# Side-chain replacements in a minibinder against a Nocardia integrase

The target was a site-specific integrase from Nocardia, possibly a single domain of it.

Target sequence: MPVDHVYLTHDQVADLAAEVSKHSEIVMLLAYSGLRWGEMAALRPRDVNLRRRRIHIVRSASKVNSRTVIGTPKTWELRSVAIPAEVAELLAPVVTAQRDPVGLLWSRPDGTPIRPPTTTHWFTKAVGRRISASVPLDEDGEPDGPPTFPRVTAHQLRHTAASLMIASGAHVKTIQRQLGHKTATMTLDNYGHLFDDDLDGVADRMGVGFRAAAARCAQNGPTQPNLRVVGA

Starting minibinder: RRKKMTRAEYDRLIEEAAEEAKREFRARHGISPDEDDDYADQESSDEQMALFWPKLDEIQDAYVASASSSDDDDQ

Here is the predicted structure of the unmutated complex.
Amino acid sequence: MPVDHVYLTHDQVADLAAEVSKHSEIVMLLAYSGLRWGEMAALRPRDVNLRRRRIHIVRSASKVNSRTVIGTPKTWELRSVAIPAEVAELLAPVVTAQRDPVGLLWSRPDGTPIRPPTTTHWFTKAVGRRISASVPLDEDGEPDGPPTFPRVTAHQLRHTAASLMIASGAHVKTIQRQLGHKTATMTLDNYGHLFDDDLDGVADRMGVGFRAAAARCAQNGPTQPNLRVVGA
Amino acid sequence: RRKKMTRAEYDRLIEEAAEEAKREFRARHGISPDEDDDYADQESSDEQMALFWPKLDEIQDAYVASASSSDDDDQ
């Protein structure tokens, strides 16, 4: 059975990023890279190649008992992710402000990684404000229906990343590598329903190739023998 | 006579619901009110949001319902 995830549009990501009181670059990074929060929270300047627009995922922050611990992810989660140039531009001041190449890009005052959102977190408050702002109003300014901005969590921004990659033409294997899924089956189980089911379109595109090859042969003719397979 | 819910009251109730969900989560896990402890994993974040979303639903329903109030006799 397909999993029903929350997917933000490009415009909704931008609206959320503009709404947050801080760290709009984190919202954009999560939505356009598919990083898990713990992977983002463990990032150092040395893990980010702004010129090549790559982020190297080699560490992740997680909770052990009541403490945040940075550890090594599983082998299939070790990866290089690509980011758009626009996201690299947003990250540049954060990366350059951290003078220690092994210091965290973002940290709490005590130097530990920033933690995933709770209900009172700046991310969650911004989602709440976007939901409120999206309540349609009638001509008298009264609410006229349900809000149109979806309830999204920070971890669900990787579902948005998957959706935006599919809409941009990414192959399932590309998405698997970007998200760090152990198998392509995991990617298909989560997002397979988002791929275009267009049998006629596929056949038409195959026909374009067929006609181009036929035209080339008709003009310049192969010197190869004519072989024909005939039913018995 | 029922009073229409303003946008400001709707927003305030959302913030109160977020605080209530936080208190419920902390009570479930034995976290003292004195601890400055935002748990740093995805599971605790998801659990807190699961406490919050139903409260948000109730507030949203009340907001819409107050606008369609049948106070027409008093208008």

All structures and binding effects described here were computational predictions, not measurements.

## Ala18Val + Asp41Phe + Asp57Phe

In the binder, Ala18 (helix 1) lay against target Thr119 and made a backbone hydrogen bond to it, loop residue Asp41 touched target Lys63, and Asp57 (helix 2) formed a salt bridge with target Arg151. This mutant was predicted to bind far worse than the starting design, which remained the incumbent. No reliable complex emerged. Added bulk or lost negative charge could have been responsible.

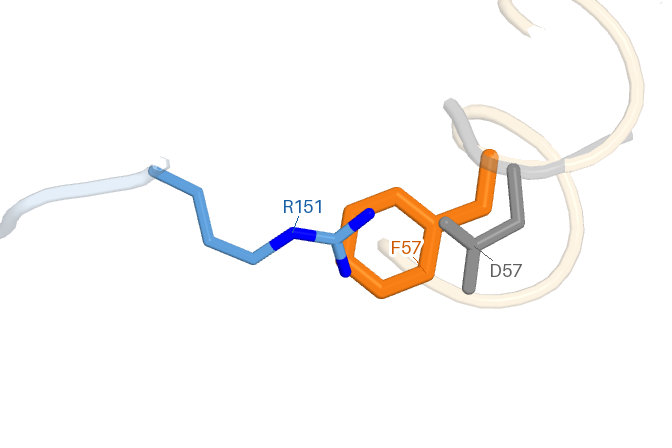
Asp57Phe near target Arg151, overlaid on the earlier pose, with the old side chain gray, the new one orange and target residues blue. Dashes in these pictures mark polar contacts in a single prediction; the description keeps to bonds found in a majority of the models.

## Asp11Arg

Asp11, in helix 1, hydrogen-bonded to target Ser132. With Asp11Arg, predicted affinity rose, and the mutant became the incumbent. Arg11 packed against target Arg129. Binder Arg7 gave up a hydrogen bond to Ser132 but gained bonds to the backbone of target Ala133 and Val135, while binder Ala40 left target Arg115. The longer side chain probably helped through packing and by letting Arg7 settle differently.

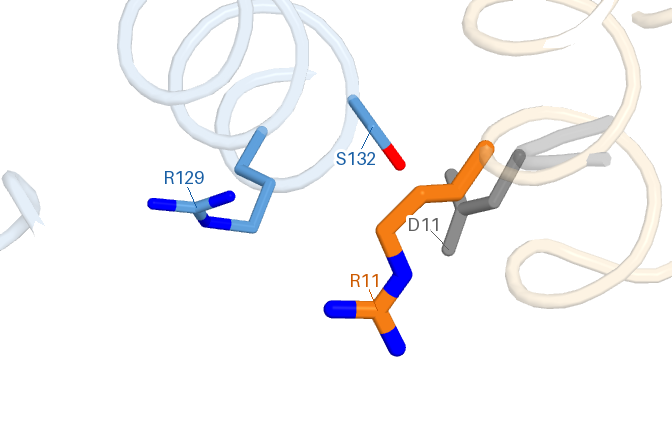
Asp11Arg with target Arg129 and Ser132.

## Asp41Thr

Asp41, in the loop between the binder's helices, rested on target Lys63. The predicted outcome for Asp41Thr was essentially unchanged affinity, and the incumbent stayed. Threonine kept the contact, although binder Tyr39 lost a backbone hydrogen bond to Lys63. A negative charge seemed unnecessary here.

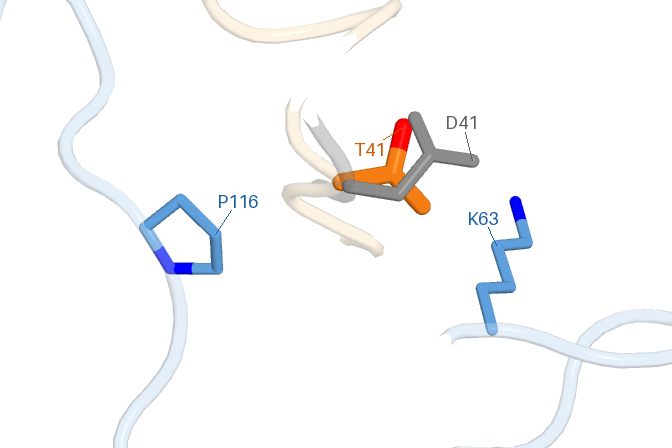
Asp41Thr with target Lys63 and Pro116.

## Ala18Gly + Ala40Val + Val64Ile

Ala18 sat against target Thr119. Ala40, in the loop, grazed target Arg115, Pro116 and Thr118, and Val64, in helix 2, grazed target Pro143 and Gly145. We estimated that these replacements left binding about the same, and they were not kept. Gly18 retained only the backbone hydrogen bond, Val40 made one to target Lys63, and Ile64 stayed peripheral. A new salt bridge from binder Glu15 to target Arg129 may have been offset by lost contacts at binder positions 39, 41 and 42.

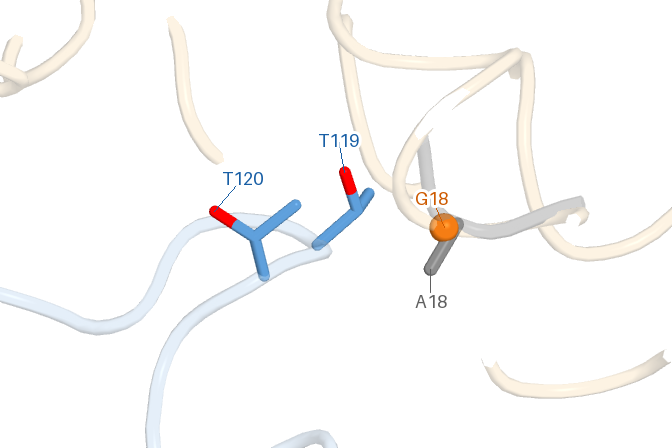
Ala18Gly with target Thr119 and Thr120.

## Glu19Pro + Ala21Arg + Leu56Asn

In helix 1, Glu19 packed against target Thr120 and Ala21 brushed target Thr119, while Leu56 in helix 2 lay against target Arg151. The mutant was expected to bind much worse and was discarded. It had no dependable pose. Proline disrupts helices, arginine needs room and asparagine removes hydrophobic surface, so any of the replacements could have contributed.

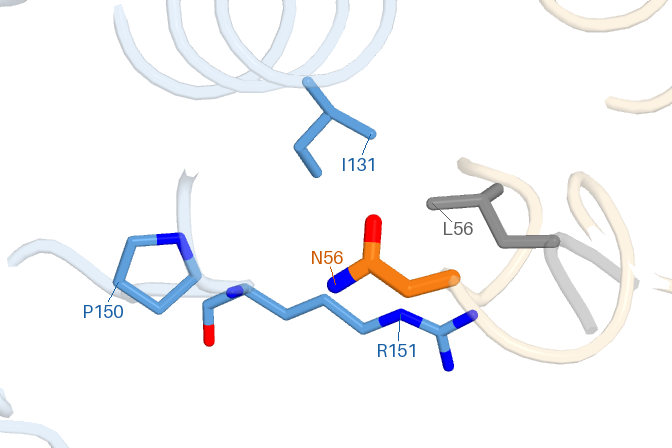
Leu56Asn overlaid on the earlier pose, with target Ile131, Pro150 and Arg151.

## Ala18Gly + Lys22Glu + Ala40Val + Gln48Leu

Ala18 contacted target Thr119, Lys22 (helix 1) target Thr120, and Gln48 (helix 2) target Thr118, while Ala40 only skimmed the surface. With these replacements, computed affinity rose, giving a new incumbent.

Gly18 kept its backbone hydrogen bond, and Glu22 added a hydrogen bond to Thr120. Val40 packed against target Arg115, Pro116 and Thr118, Leu48 covered Thr118 and Thr119, and the Glu15 salt bridge to target Arg129 returned. The threonine-rich target loop offers both hydroxyl and methyl groups, which plausibly suited this mix of polar and hydrophobic partners. Gly18 and Val40 had brought no gain alongside Ile64, hinting at a role for Glu22 or Leu48, though neither was isolated.

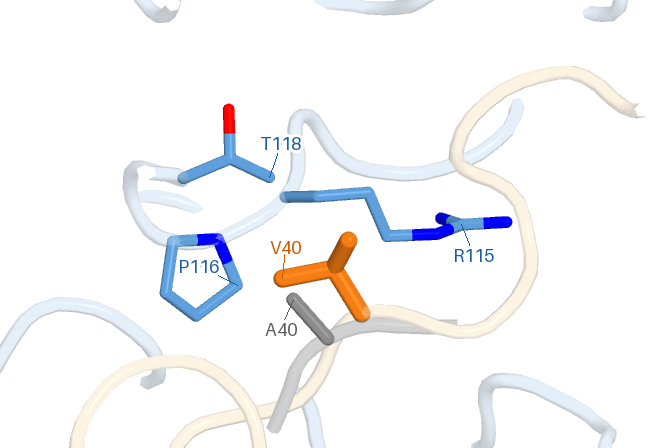
Ala40Val with target Arg115, Pro116 and Thr118.

## Arg7Tyr + Arg11Phe + Glu19Val + Gln60Asn

Arg7, in helix 1, hydrogen-bonded to the backbone of target Ser132, Ala133 and Val135. Arg11, Glu19 and Gln60 (helix 2) lay against target Arg129, Thr120 and Pro147, respectively. The predicted result was a large loss of affinity, so the incumbent stood. No credible pose was found, possibly because tyrosine could not reproduce arginine's several hydrogen bonds.

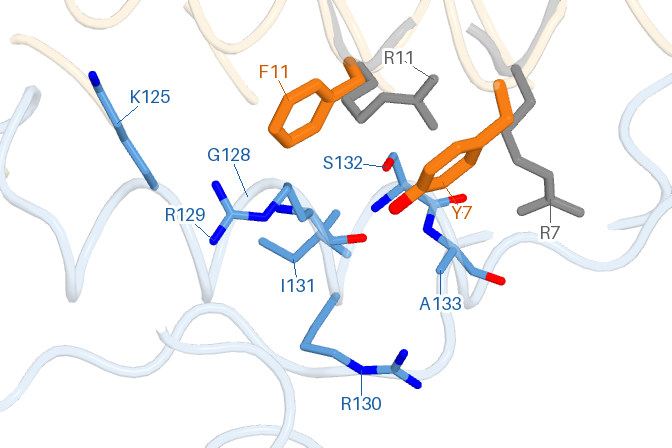
Arg7Tyr and Arg11Phe overlaid on the earlier pose, with target residues including Arg129, Ser132 and Ala133.

## Glu15Lys + Glu22Arg + Asp38Asn + Leu48Ile

Glu15 formed a salt bridge with target Arg129, and loop residue Asp38 did so with target Arg108 and Arg115. Glu22 hydrogen-bonded to target Thr120, and Leu48 covered target Thr118 and Thr119. Modelling indicated sharply diminished binding, and the mutant was dropped. Its placement was uncertain. Removing three acidic groups and adding two basic ones probably suited this arginine-rich surface poorly.

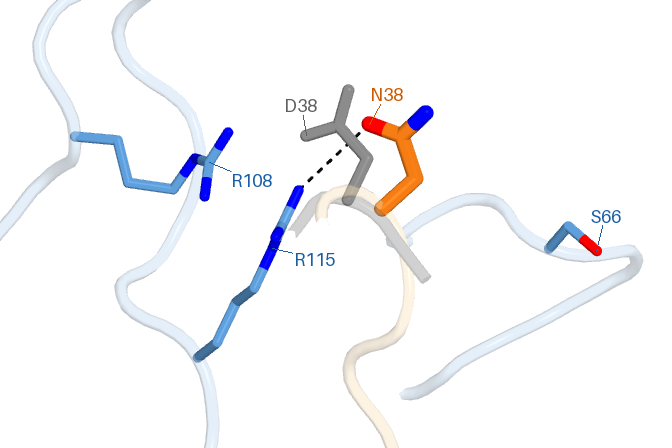
Asp38Asn with target Ser66, Arg108 and Arg115.

## Gly18Ala + Val40Ala + Asp41Asn

Gly18 made a backbone hydrogen bond to target Thr119, Val40 packed against target Arg115, Pro116 and Thr118, and Asp41 touched target Lys63. The mutant was predicted to bind worse and was not adopted. Ala18 regained packing on Thr119 and Asn41 kept Lys63, but Ala40 hardly reached its patch. The Glu15 salt bridge and binder Met49's contact with target Thr124 also disappeared. Since position 41 had tolerated threonine, the two reversions were the likelier cause.

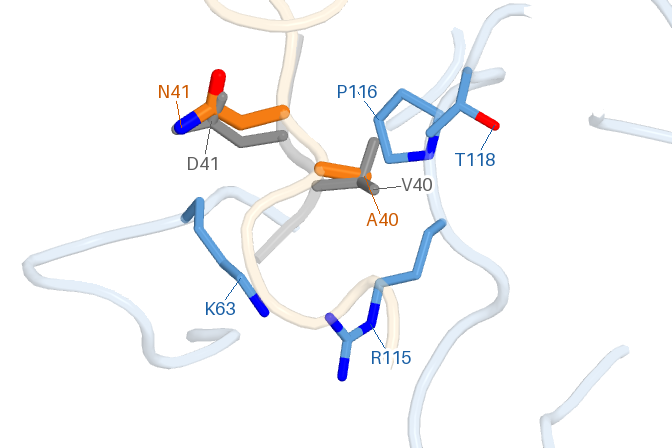
Val40Ala and Asp41Asn with target Lys63, Arg115, Pro116 and Thr118.

## Arg7Glu

Besides bonding to the target backbone, Arg7 packed against target Ser132, Ala133 and Leu137. With Arg7Glu, predicted affinity fell steeply, and the incumbent was retained. This replacement alone left no reliable complex. Arginine donates hydrogen bonds to backbone carbonyls, whereas the shorter, negative glutamate would be expected to repel them.

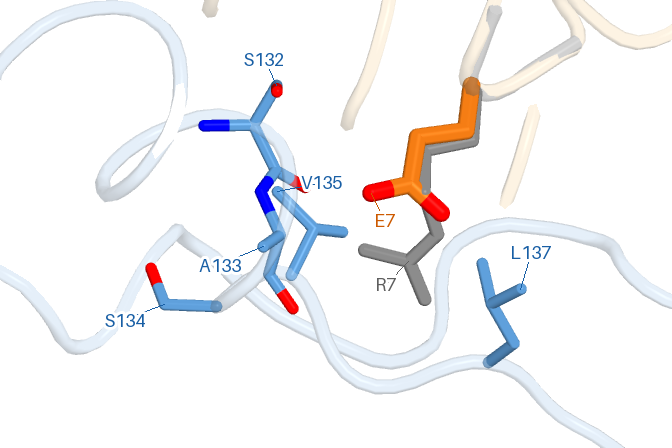
Arg7Glu overlaid on the earlier pose, with target Ser132 through Val135 and Leu137.

## Val64Ile

Val64 made only glancing contact with target Pro143. For Val64Ile, the prediction was no appreciable change in affinity, and valine stayed. Isoleucine also brushed target Gly145 and Pro146, but apparently lay too far toward the rim for an extra carbon to matter.

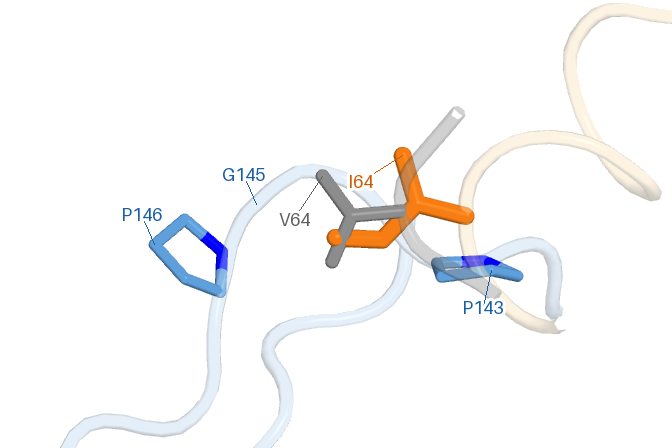
Val64Ile with target Pro143, Gly145 and Pro146.

## Met49Leu + Phe52Met + Ser66His

In helix 2, Met49 packed against target Thr118, Thr119, Thr124 and Thr153, and Phe52 against Thr119 and Thr124. Binder Ser66 had no persistent partner. We estimated that the replacements greatly weakened binding, and they were not kept. Leu49 reached only Thr153, Met52 only Thr119, and His66 nothing consistently. Binder Glu22, Asp38 and Val40 also lost contacts. Methionine's reach and phenylalanine's broad ring probably filled this threonine-lined surface better.

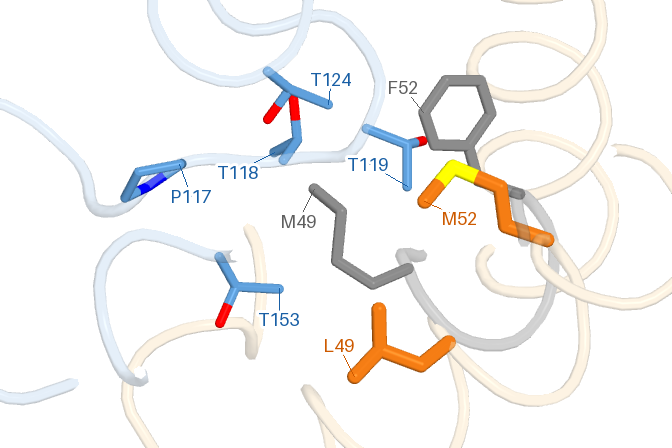
Met49Leu and Phe52Met with target Pro117, Thr118, Thr119, Thr124 and Thr153.

## Glu22Asp + Trp53Leu + Asp71Glu

Glu22 hydrogen-bonded to target Thr120. In helix 2, Trp53 packed against target Arg151 and Thr153 and made a backbone hydrogen bond to Arg151, while Asp71 had no lasting contact. This mutant was expected to bind far worse, leaving the incumbent in place. It could not be positioned reliably. Loss of the large indole surface was a plausible cause, as was the shorter reach of Asp22.

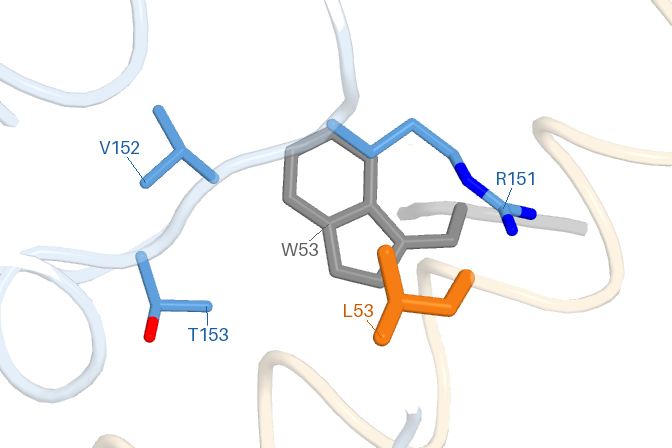
Trp53Leu with target Arg151, Val152 and Thr153.

## Arg26Lys + Glu35Ala + Gln60Thr

Neither Arg26 (helix 1) nor Glu35 (loop) touched the target consistently, whereas Gln60 lay against target Pro147. With these replacements, predicted affinity increased, and the mutant became the incumbent. Thr60 kept Pro147, while Lys26 and Ala35 remained unpartnered. Binder Glu22 gained hydrogen bonds to target Thr118 and Thr119, and Asp38 exchanged its salt bridge with target Arg108 for a backbone bond to target Arg115. The replaced residues' own contacts did not explain the gain.

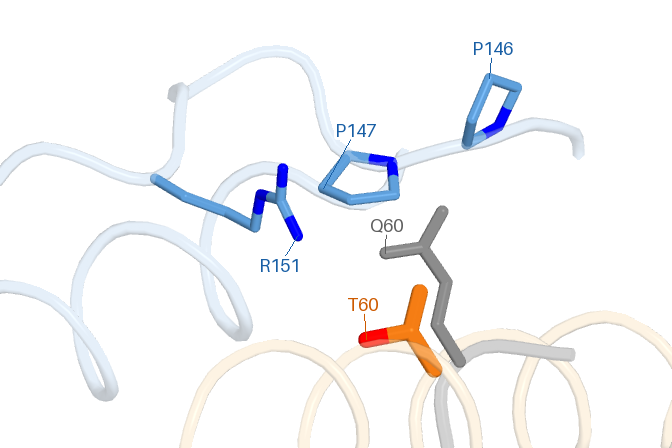
Gln60Thr with target Pro146, Pro147 and Arg151.

## Asp38Gln + Asp57Ala + Val64Ala

Asp38 and Asp57 formed salt bridges with target Arg115 and Arg151, respectively, and Val64 skimmed target Pro143 and Gly145. The computed outcome was roughly unchanged affinity, and the incumbent stayed. Gln38 kept a backbone hydrogen bond to Arg115 and packed against target Arg108, while both alanines made only marginal contact. The two salt bridges thus appeared dispensable, perhaps because water competed for the charges.

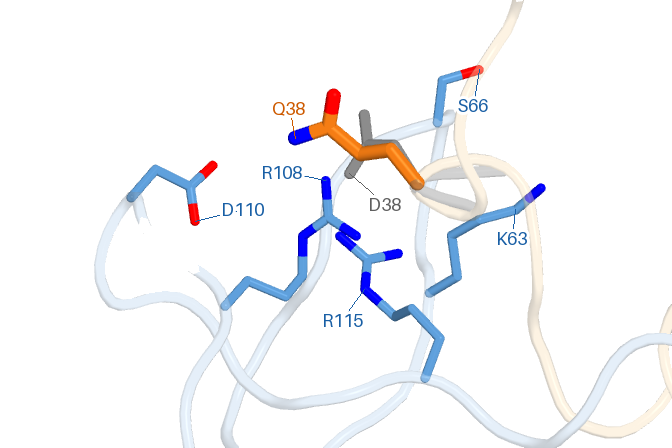
Asp38Gln with target Lys63, Arg108, Asp110 and Arg115.

## Glu22Gln

Glu22 hydrogen-bonded to target Thr118 and Thr120, with a backbone bond to Thr119. Modelling suggested that Glu22Gln made little difference to binding, and glutamate was retained. Glutamine preserved all these bonds, implying that length and hydrogen bonding mattered more than negative charge.

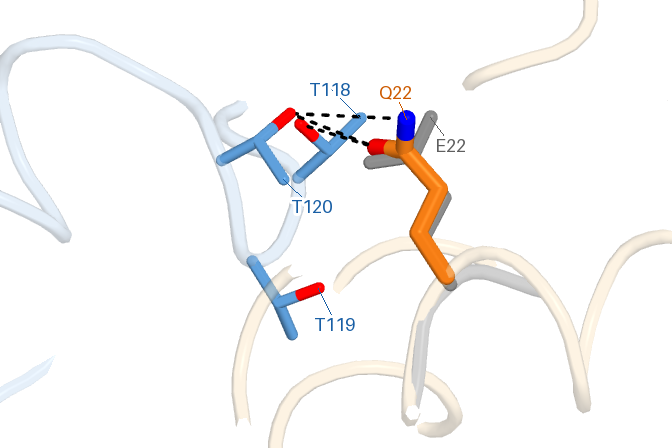
Glu22Gln with target Thr118, Thr119 and Thr120.

## Arg11Asp + Gln42Asp + Ser45Glu + Asp57Gln

Arg11 packed against target Arg129. In helix 2, Gln42 touched target His155, Ser45 hydrogen-bonded to the backbone of target Pro117, and Asp57 paired with target Arg151. The mutant was predicted to bind much worse and was discarded.

Asp42 hydrogen-bonded to His155, and Glu45 bonded to the backbone of target Ala154 and His155, but Gln57 only grazed Arg151. Asp11 had no stable partner, and Arg7 lost its bonds to target Ala133 and Val135. This reversed the earlier effect of Asp11Arg and probably contributed, although confining glutamate in the space of a serine may also have been costly.

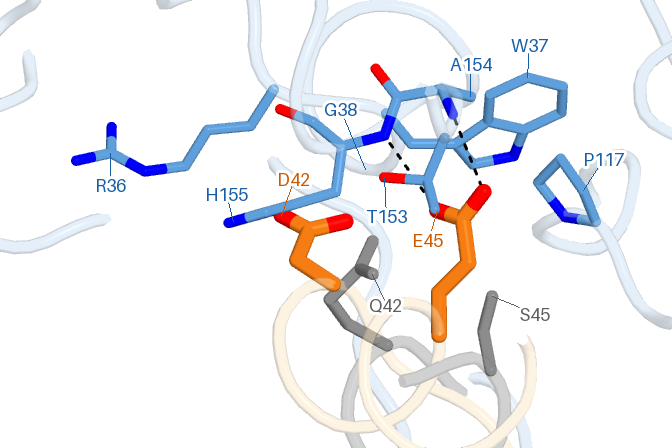
Gln42Asp and Ser45Glu with target residues including Pro117, Thr153, Ala154 and His155.

## The final design

The best design carried Asp11Arg + Ala18Gly + Lys22Glu + Arg26Lys + Glu35Ala + Ala40Val + Gln48Leu + Gln60Thr. It was predicted to bind far better than the starting design, with a confidently modelled interface.

Final sequence: RRKKMTRAEYRRLIEEAGEEAEREFKARHGISPDADDDYVDQESSDELMALFWPKLDEITDAYVASASSSDDDDQ

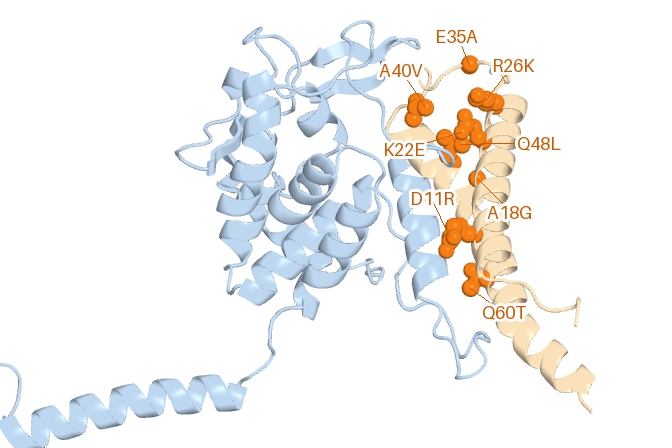
The final complex, with the target pale blue, the binder pale orange and side chains differing from the start as orange spheres.

## What the predictions favored

The clearest preferences, each tested alone, were arginine at binder position 7, bonding to the target backbone at Ala133 and Val135, and arginine at 11, against target Arg129. Acidic residues fared worse at both.

Evidence from combined replacements favored hydrophobic Val40, Leu48, Met49, Phe52 and Trp53 over the target's Arg115 to Thr119 stretch, Thr124 and Arg151 to Thr153. It also favored glycine at 18, small residues at 21 and 45, and Glu15 opposite target Arg129. Position 22 suited a long hydrogen-bonding side chain, either glutamate or glutamine. Binder positions 38, 41, 57 and 64 tolerated some variation.

The predictions argued, mostly through combined replacements, against shrinking the hydrophobic core, placing proline within helix 1, and turning Glu15 and Glu22 basic against this arginine-rich target.